# Tuning a minibinder against a Kocuria metallo-endopeptidase

The target is an ImmA/IrrE family metallo-endopeptidase from Kocuria.

Target sequence: MFGPWAITHERGIEVIRLPLRHLSGYTDGRRIWLDQHLTATEARCTLTHELIHLARGHDQHQPPAVEDRVRADTARLLVPWAAITAQAGSQLNTWHLA

Starting binder: MSESLRERMDRIAERELSKDLRDAIGDIRNLRRQGRTEDARLLLAAFQGMYERHKDILAGNPRVVREFEAVVAA

The two are predicted to dock like this:
Amino acid sequence: MFGPWAITHERGIEVIRLPLRHLSGYTDGRRIWLDQHLTATEARCTLTHELIHLARGHDQHQPPAVEDRVRADTARLLVPWAAITAQAGSQLNTWHLA
Amino acid sequence: MSESLRERMDRIAERELSKDLRDAIGDIRNLRRQGRTEDARLLLAAFQGMYERHKDILAGNPRVVREFEAVVAA
Repeated sequence: MFGPWAITHERGIEVIRLPLRHLSGYTDGRRIWLDQHLTATEARCTLTHELIHLARGHDQHQPPAVEDRVRADTARLLVPWAAITAQAGSQLNTWHLA
Repeated sequence: MSESLRERMDRIAERELSKDLRDAIGDIRNLRRQGRTEDARLLLAAFQGMYERHKDILAGNPRVVREFEAVVAA
């Protein structure tokens, strides 16, 4: 299973948990903010999304096509092949869990 | 009206950046109300960087610019 928390520890990436009401997560290219109210599943999804941005050097606003690709890559990392192939007409929406 | 691809992408970018900035404004204000002044300061600094990098695009939404500048000044 993909472990975004392990990556943050391994790479020394600062993750700041705050009681946010509007933002779920954000990165400035150096650190990551996460809403502390996210469930474990939502936090895992949101953190993975921000980590992909950070790994790709996205320190500025990204076009919609780039954001769509990040969302797709987030889903690929978090949803195993077996779960994907077993779900006819999948309703899985990993970004929505954030 | 015939909108070029660049104009459409700029309009979409302005909308997305404005949403992020408005969300940040709300969260910074909430953190301040909770007495979390250092947390608010750090989050504000991140969004000041975003604001400065995208200032030309965000100028298309003068209301959100005015609101963000008020947060900076407070």

All the structures and binding effects here come from computation, and none has been measured.

## Around the target's 19–23 loop

According to the prediction, D27R makes the binder far worse at holding the target than the reference (the best design so far, here the starting one). D27, on binder helix 1, rests against target L20 and H22 and hydrogen-bonds to the backbone of R21, H22 and L23. With arginine, no reliable complex emerges. A carboxylate suits backbone NH groups, and a long, positive hydrogen-bond donor probably cannot replace it.

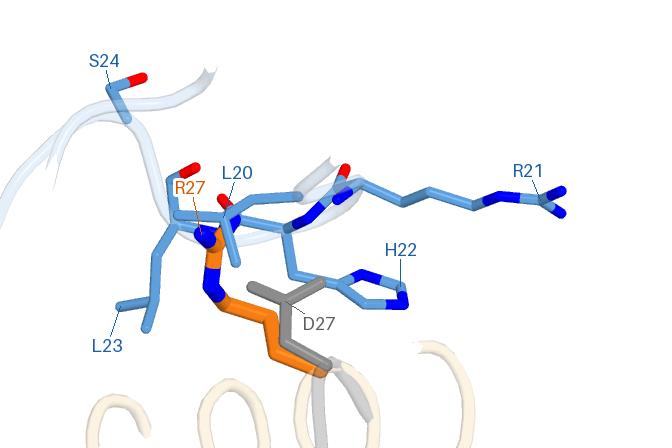
D27R laid onto the reference pose beside target L20, R21, H22 and L23, with the old side chain gray, the new one orange and target residues blue. Each close-up shows one of several predicted models, with close polar atoms joined by dashes; only those that persist from model to model count as bonds in the text.

The variant with L31I and L43M has much lower predicted affinity than the reference. L31, on helix 1, lies against target P19, while L43, on helix 2, meets target L23 and W33. The variant has no dependable pose. Both substitutions stay hydrophobic, so shape may be the trouble, but neither can be singled out.

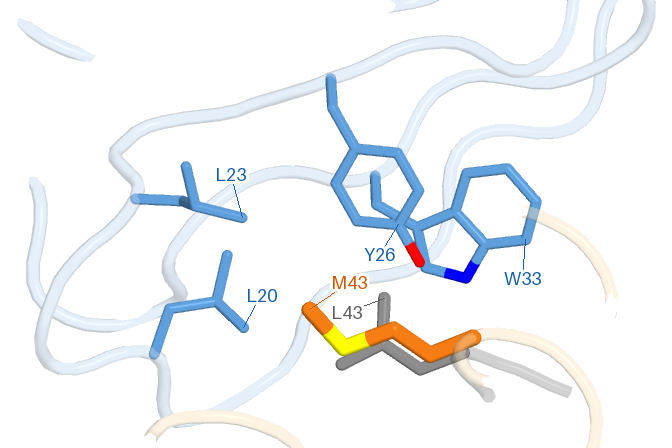
L43M among target L20, L23, Y26 and W33.

Let's talk about D27N with F47K. The pair is predicted to hurt binding badly, and its placement on the target is uncertain. Asparagine keeps the size of D27 but loses the charge facing the loop backbone. Lysine puts a charge on helix 2 where F47 covers target L23 and Y26. Either could plausibly do the damage.

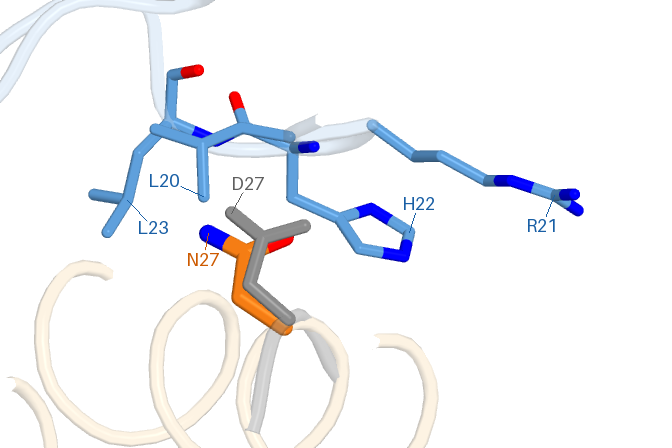
D27N laid onto the reference pose, next to target L20, R21, H22 and L23.

## The target's 59–67 stretch and the W33 edge

Carrying E16P and L42N, the binder is expected to bind about like the reference, which stays in place. On helix 1, E16 leans on target H61, whereas proline only grazes Q62, and binder I12 loses its contact with target P64. On helix 2, L42 just brushes target I16, R31 and W33, and asparagine still brushes the latter two. Proline usually strains a helix, so this tolerance is surprising.

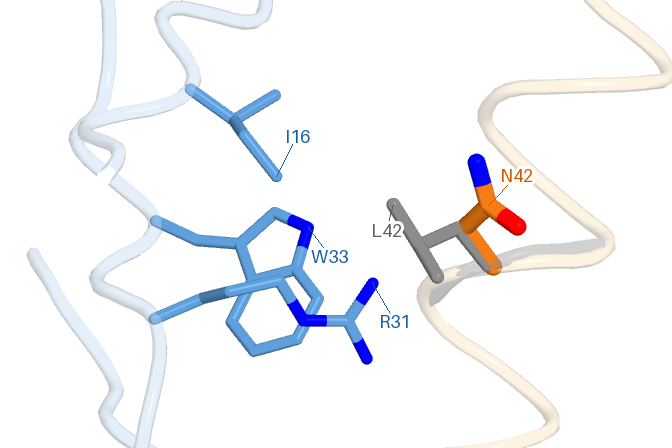
L42N near target I16, R31 and W33.

Against the reference, M9D with I12E is predicted to leave a better binder, and both substitutions carry forward. Early in helix 1, M9 skims target P63 and P64, and I12 sits on P64. Afterwards, D9 has no lasting contact and E12 only skims P64. The contacts don't explain the gain, though acidic residues near a helix's N-terminus can stabilize it.

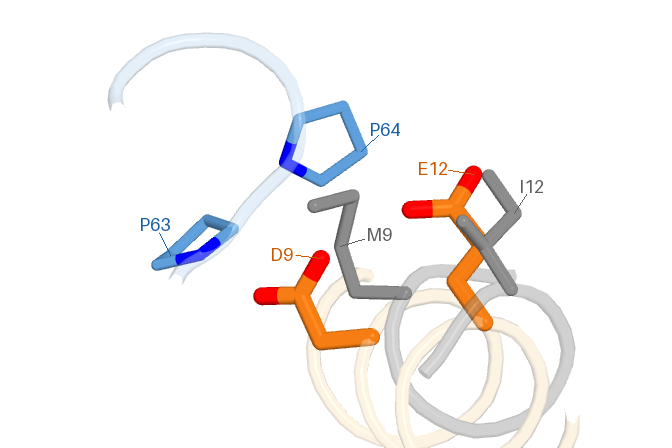
M9D and I12E beside target P63 and P64.

The prediction has E16W with D23E making the binder worse at holding the target, so the reference stands. Tryptophan leaves target H61 for P64, while E23 on helix 1 keeps the aspartate's contacts with target H22 and L23. Binder R33 also ends up near target R21. Repulsion between those arginines may contribute, but the cost can't be assigned to either substitution.

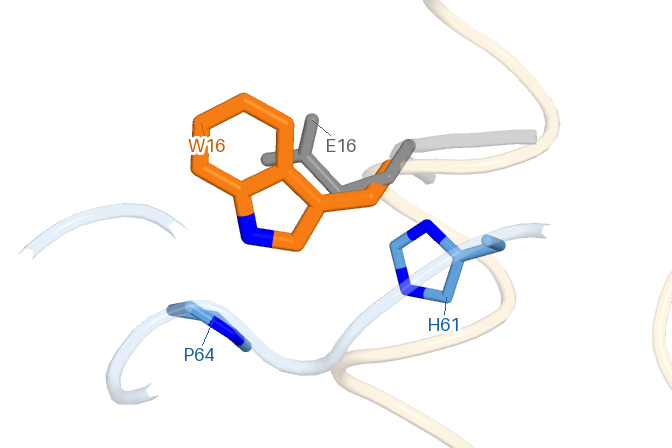
E16W with target H61 and P64.

For the E16D and R53K variant, predicted affinity is similar to the reference's, and neither substitution is kept. The shorter D16 gives up target H61 and only just reaches Q62. On helix 2, R53 hydrogen-bonds to the backbone of target D59 and rests on Q60, whereas lysine lies against D59 and forms a salt bridge with it. This may be an even trade.

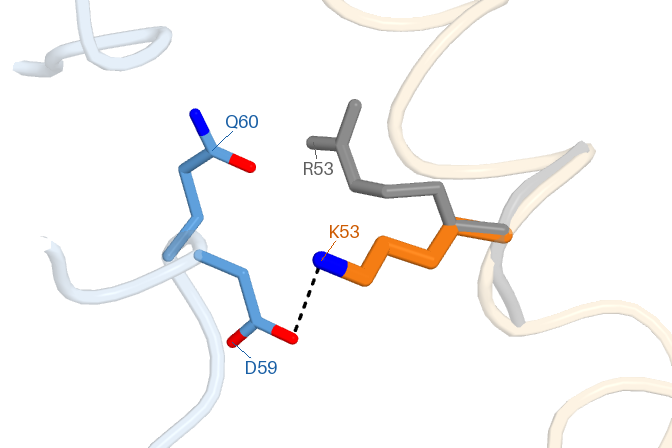
R53K next to target D59 and Q60.

Next, consider L42R with R53S. The pair is predicted to leave binding about the same, and is set aside. Replacing the lightly touching leucine, R42 forms a salt bridge with target E14 but approaches the positive target R31, effects that could cancel. S53 keeps contact with target Q60 and loses the hydrogen bond to D59, which therefore seems dispensable. Binder E12 also settles onto target P64.

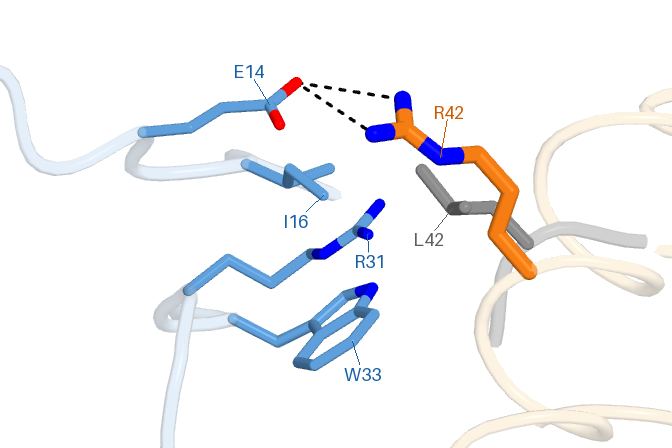
L42R among target E14, I16, R31 and W33.

Carrying E16K and M50L, the binder is predicted to bind better than the reference, and this variant takes over that role. Where E16 leans on target H61, lysine hydrogen-bonds to Q60 and reaches E67, packing against it and forming a salt bridge. On helix 2, M50 only grazes target Y26, but leucine fits against D59 and Q60.

The neighbors adjust too. Binder R53 gains a salt bridge and H54 a hydrogen bond, both with target D59. Binder E12 meets target P64, while L43 loses target L23. Complementing this acidic stretch and filling the space beside it both look useful, although the credit belongs to the pair.

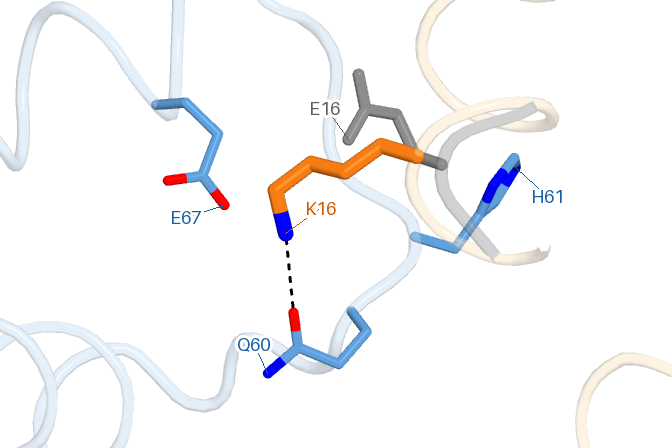
E16K with target Q60, H61 and E67.

## The 19–23 loop and the nearby strands

Against the reference, D27E is predicted to leave a far poorer binder. The aspartate's hydrogen bonds to the backbone of target R21, H22 and L23 give way to a complex that cannot be placed with confidence. Glutamate keeps the charge and adds just one methylene, so the loop apparently needs the carboxylate at a precise distance.

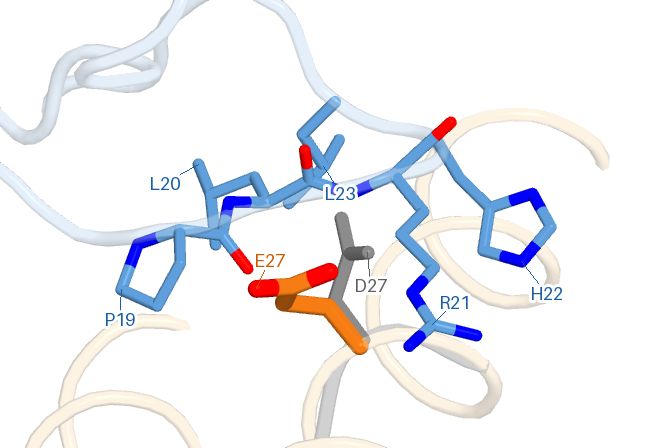
D27E laid onto the reference pose, along target residues P19 to L23.

According to the prediction, D39W with L42Y makes the binder far worse at holding the target. In the reference, helix 2 sets D39 against target L18 and L42 against target R31. The variant finds no convincing pose. Two large rings may crowd this strand surface, though either might be enough alone.

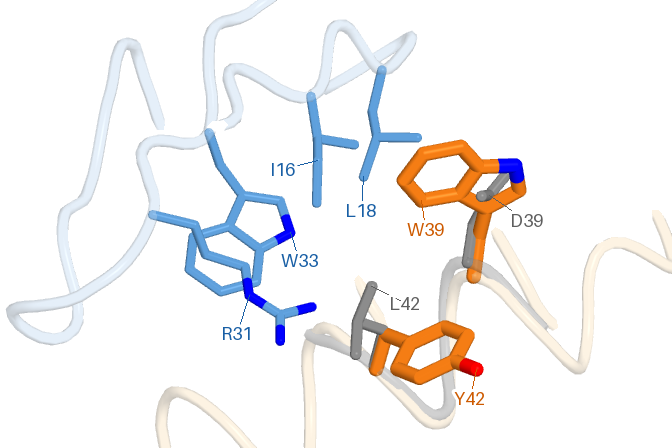
D39W and L42Y laid onto the reference pose, near target I16, L18, R31 and W33.

Variant N30S has a predicted affinity close to the reference's and is not adopted. N30, on helix 1, lies against target R21, which the shorter serine hardly reaches. Meanwhile, binder L43 regains target L23. The asparagine's contact seems to matter little.

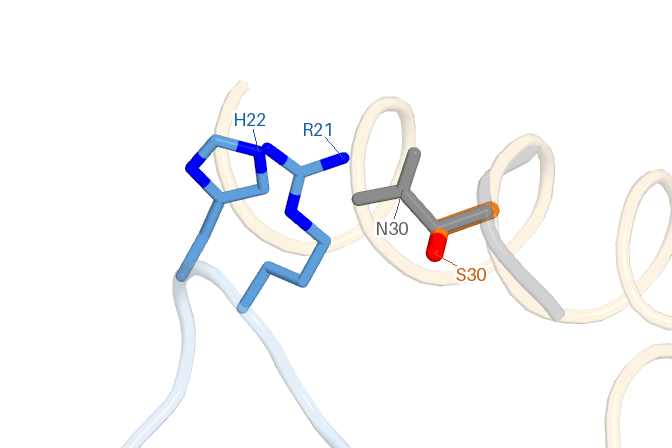
N30S beside target R21 and H22.

Let's look at L42Q. It makes no real difference to predicted binding, so leucine stays. The contact with target R31 loosens to light touches on I16, R31 and W33, and binder D20 comes to rest on target Q60. Together with the asparagine and arginine variants, this suggests that position 42 is a rim site with no need for a hydrophobic side chain.

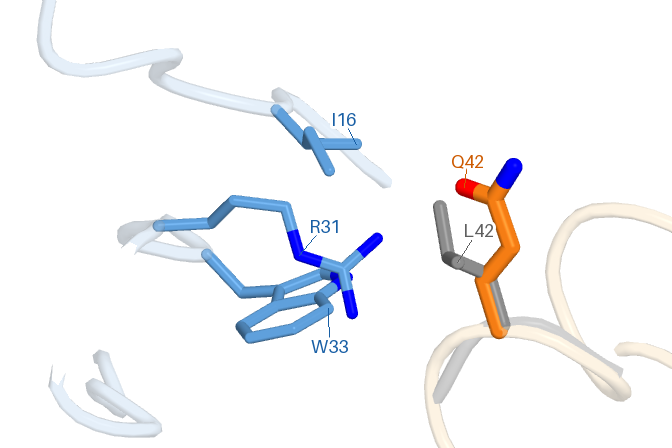
L42Q near target I16, R31 and W33.

## Around target L23, Y26 and P64

With D20Y and N30E, the binder is expected to bind much worse than the reference. D20, on helix 1, only skirts target L23 and Q60, while N30 lies on target R21. No trustworthy pose remains. Glutamate would seem to suit that arginine, which makes tyrosine's bulk a suspect, but these substitutions are not tested separately.

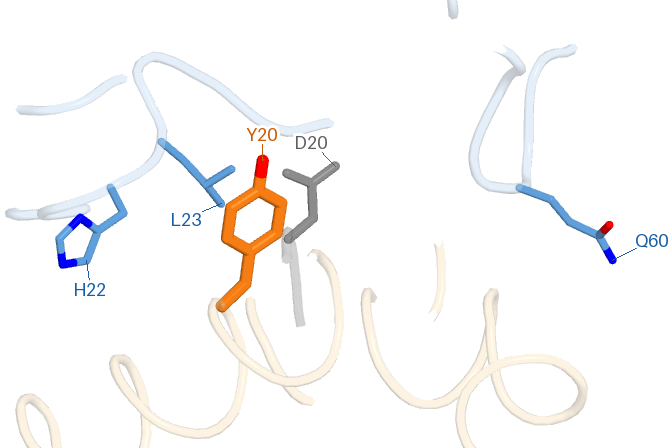
D20Y among target H22, L23 and Q60.

Compared with the reference, F47I is predicted to give a better binder, and it is carried forward. Phenylalanine touches target L23 and Y26, while isoleucine keeps only Y26. Binder D20 gains contact with target Q60, and K16 loses its hydrogen bond there. This substitution earns the credit alone, although the contacts offer no clear reason. A smaller hydrophobic side chain may let the helices seat more comfortably.

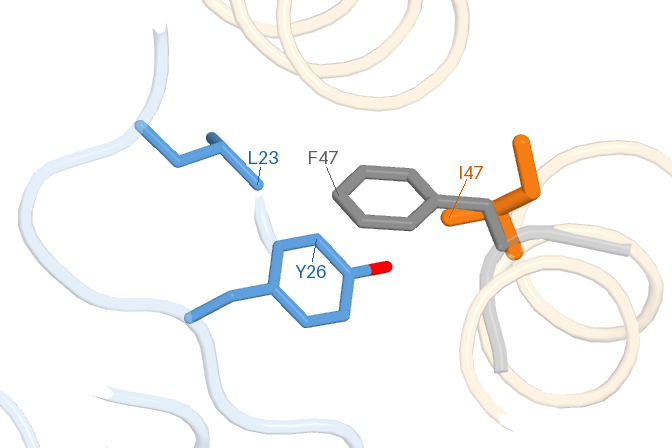
F47I beside target L23 and Y26.

The prediction has D9L with A24N making the binder far worse at holding the target, so both are dropped. In this reference, D9 rests on target P64, and A24, also on helix 1, just touches target L23. The variant's pose is unreliable. Asparagine is larger, more polar and less helix-friendly than alanine, and leucine removes a charge, but the cause is unresolved.

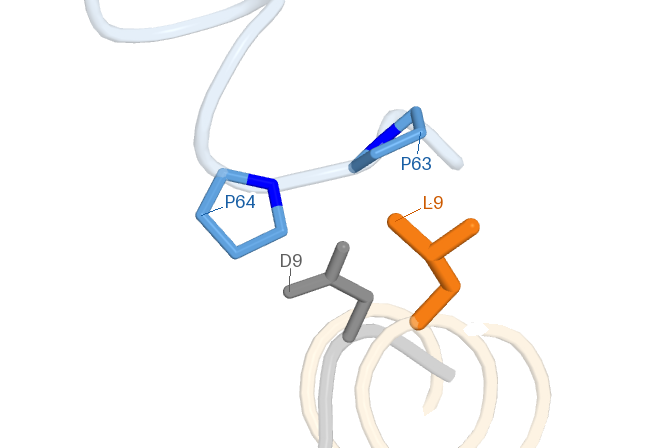
D9L laid onto the reference pose, next to target P63 and P64.

## What this target wants from a binder

The best design carries M9D, I12E, E16K, F47I and M50L. It is predicted to bind far better than the start, with a confidently modelled interface.

Final binder: MSESLRERDDREAERKLSKDLRDAIGDIRNLRRQGRTEDARLLLAAIQGLYERHKDILAGNPRVVREFEAVVAA

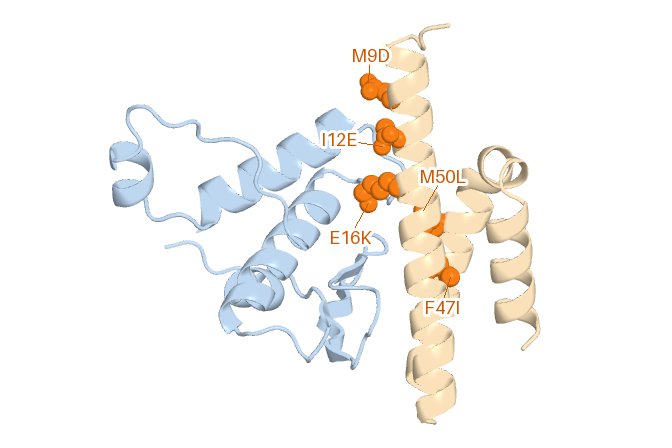
The whole final complex, with the target pale blue, the binder pale orange and side chains that differ from the start as orange spheres.

Above all, the predictions favor aspartate at binder position 27, hydrogen-bonded to the backbone of target R21 to L23. Even glutamate is a poor replacement. Around it, they favor keeping binder L31 on target L18 and P19, binder L43 and A46 on target W33, and a compact hydrophobic residue, I47, on target Y26.

Along the target's 59–67 stretch, they favor lysine at binder position 16, opposite E67, together with leucine at 50, against D59 and Q60. Binder R53 and H54 add polar contacts to target D59, and binder L17 and I57 cover target H61. The acidic binder pair D9 and E12 is favored beside target P64, for less certain reasons.

Binder positions 30, 42 and 53 accept some polar alternatives with little predicted change. The predictions argue against replacing D27 or altering L31 and L43 together. They also suggest caution with large aromatics at 16, 20, 39 or 42, lysine at 47 and asparagine at 24, though each of those appears only alongside another substitution.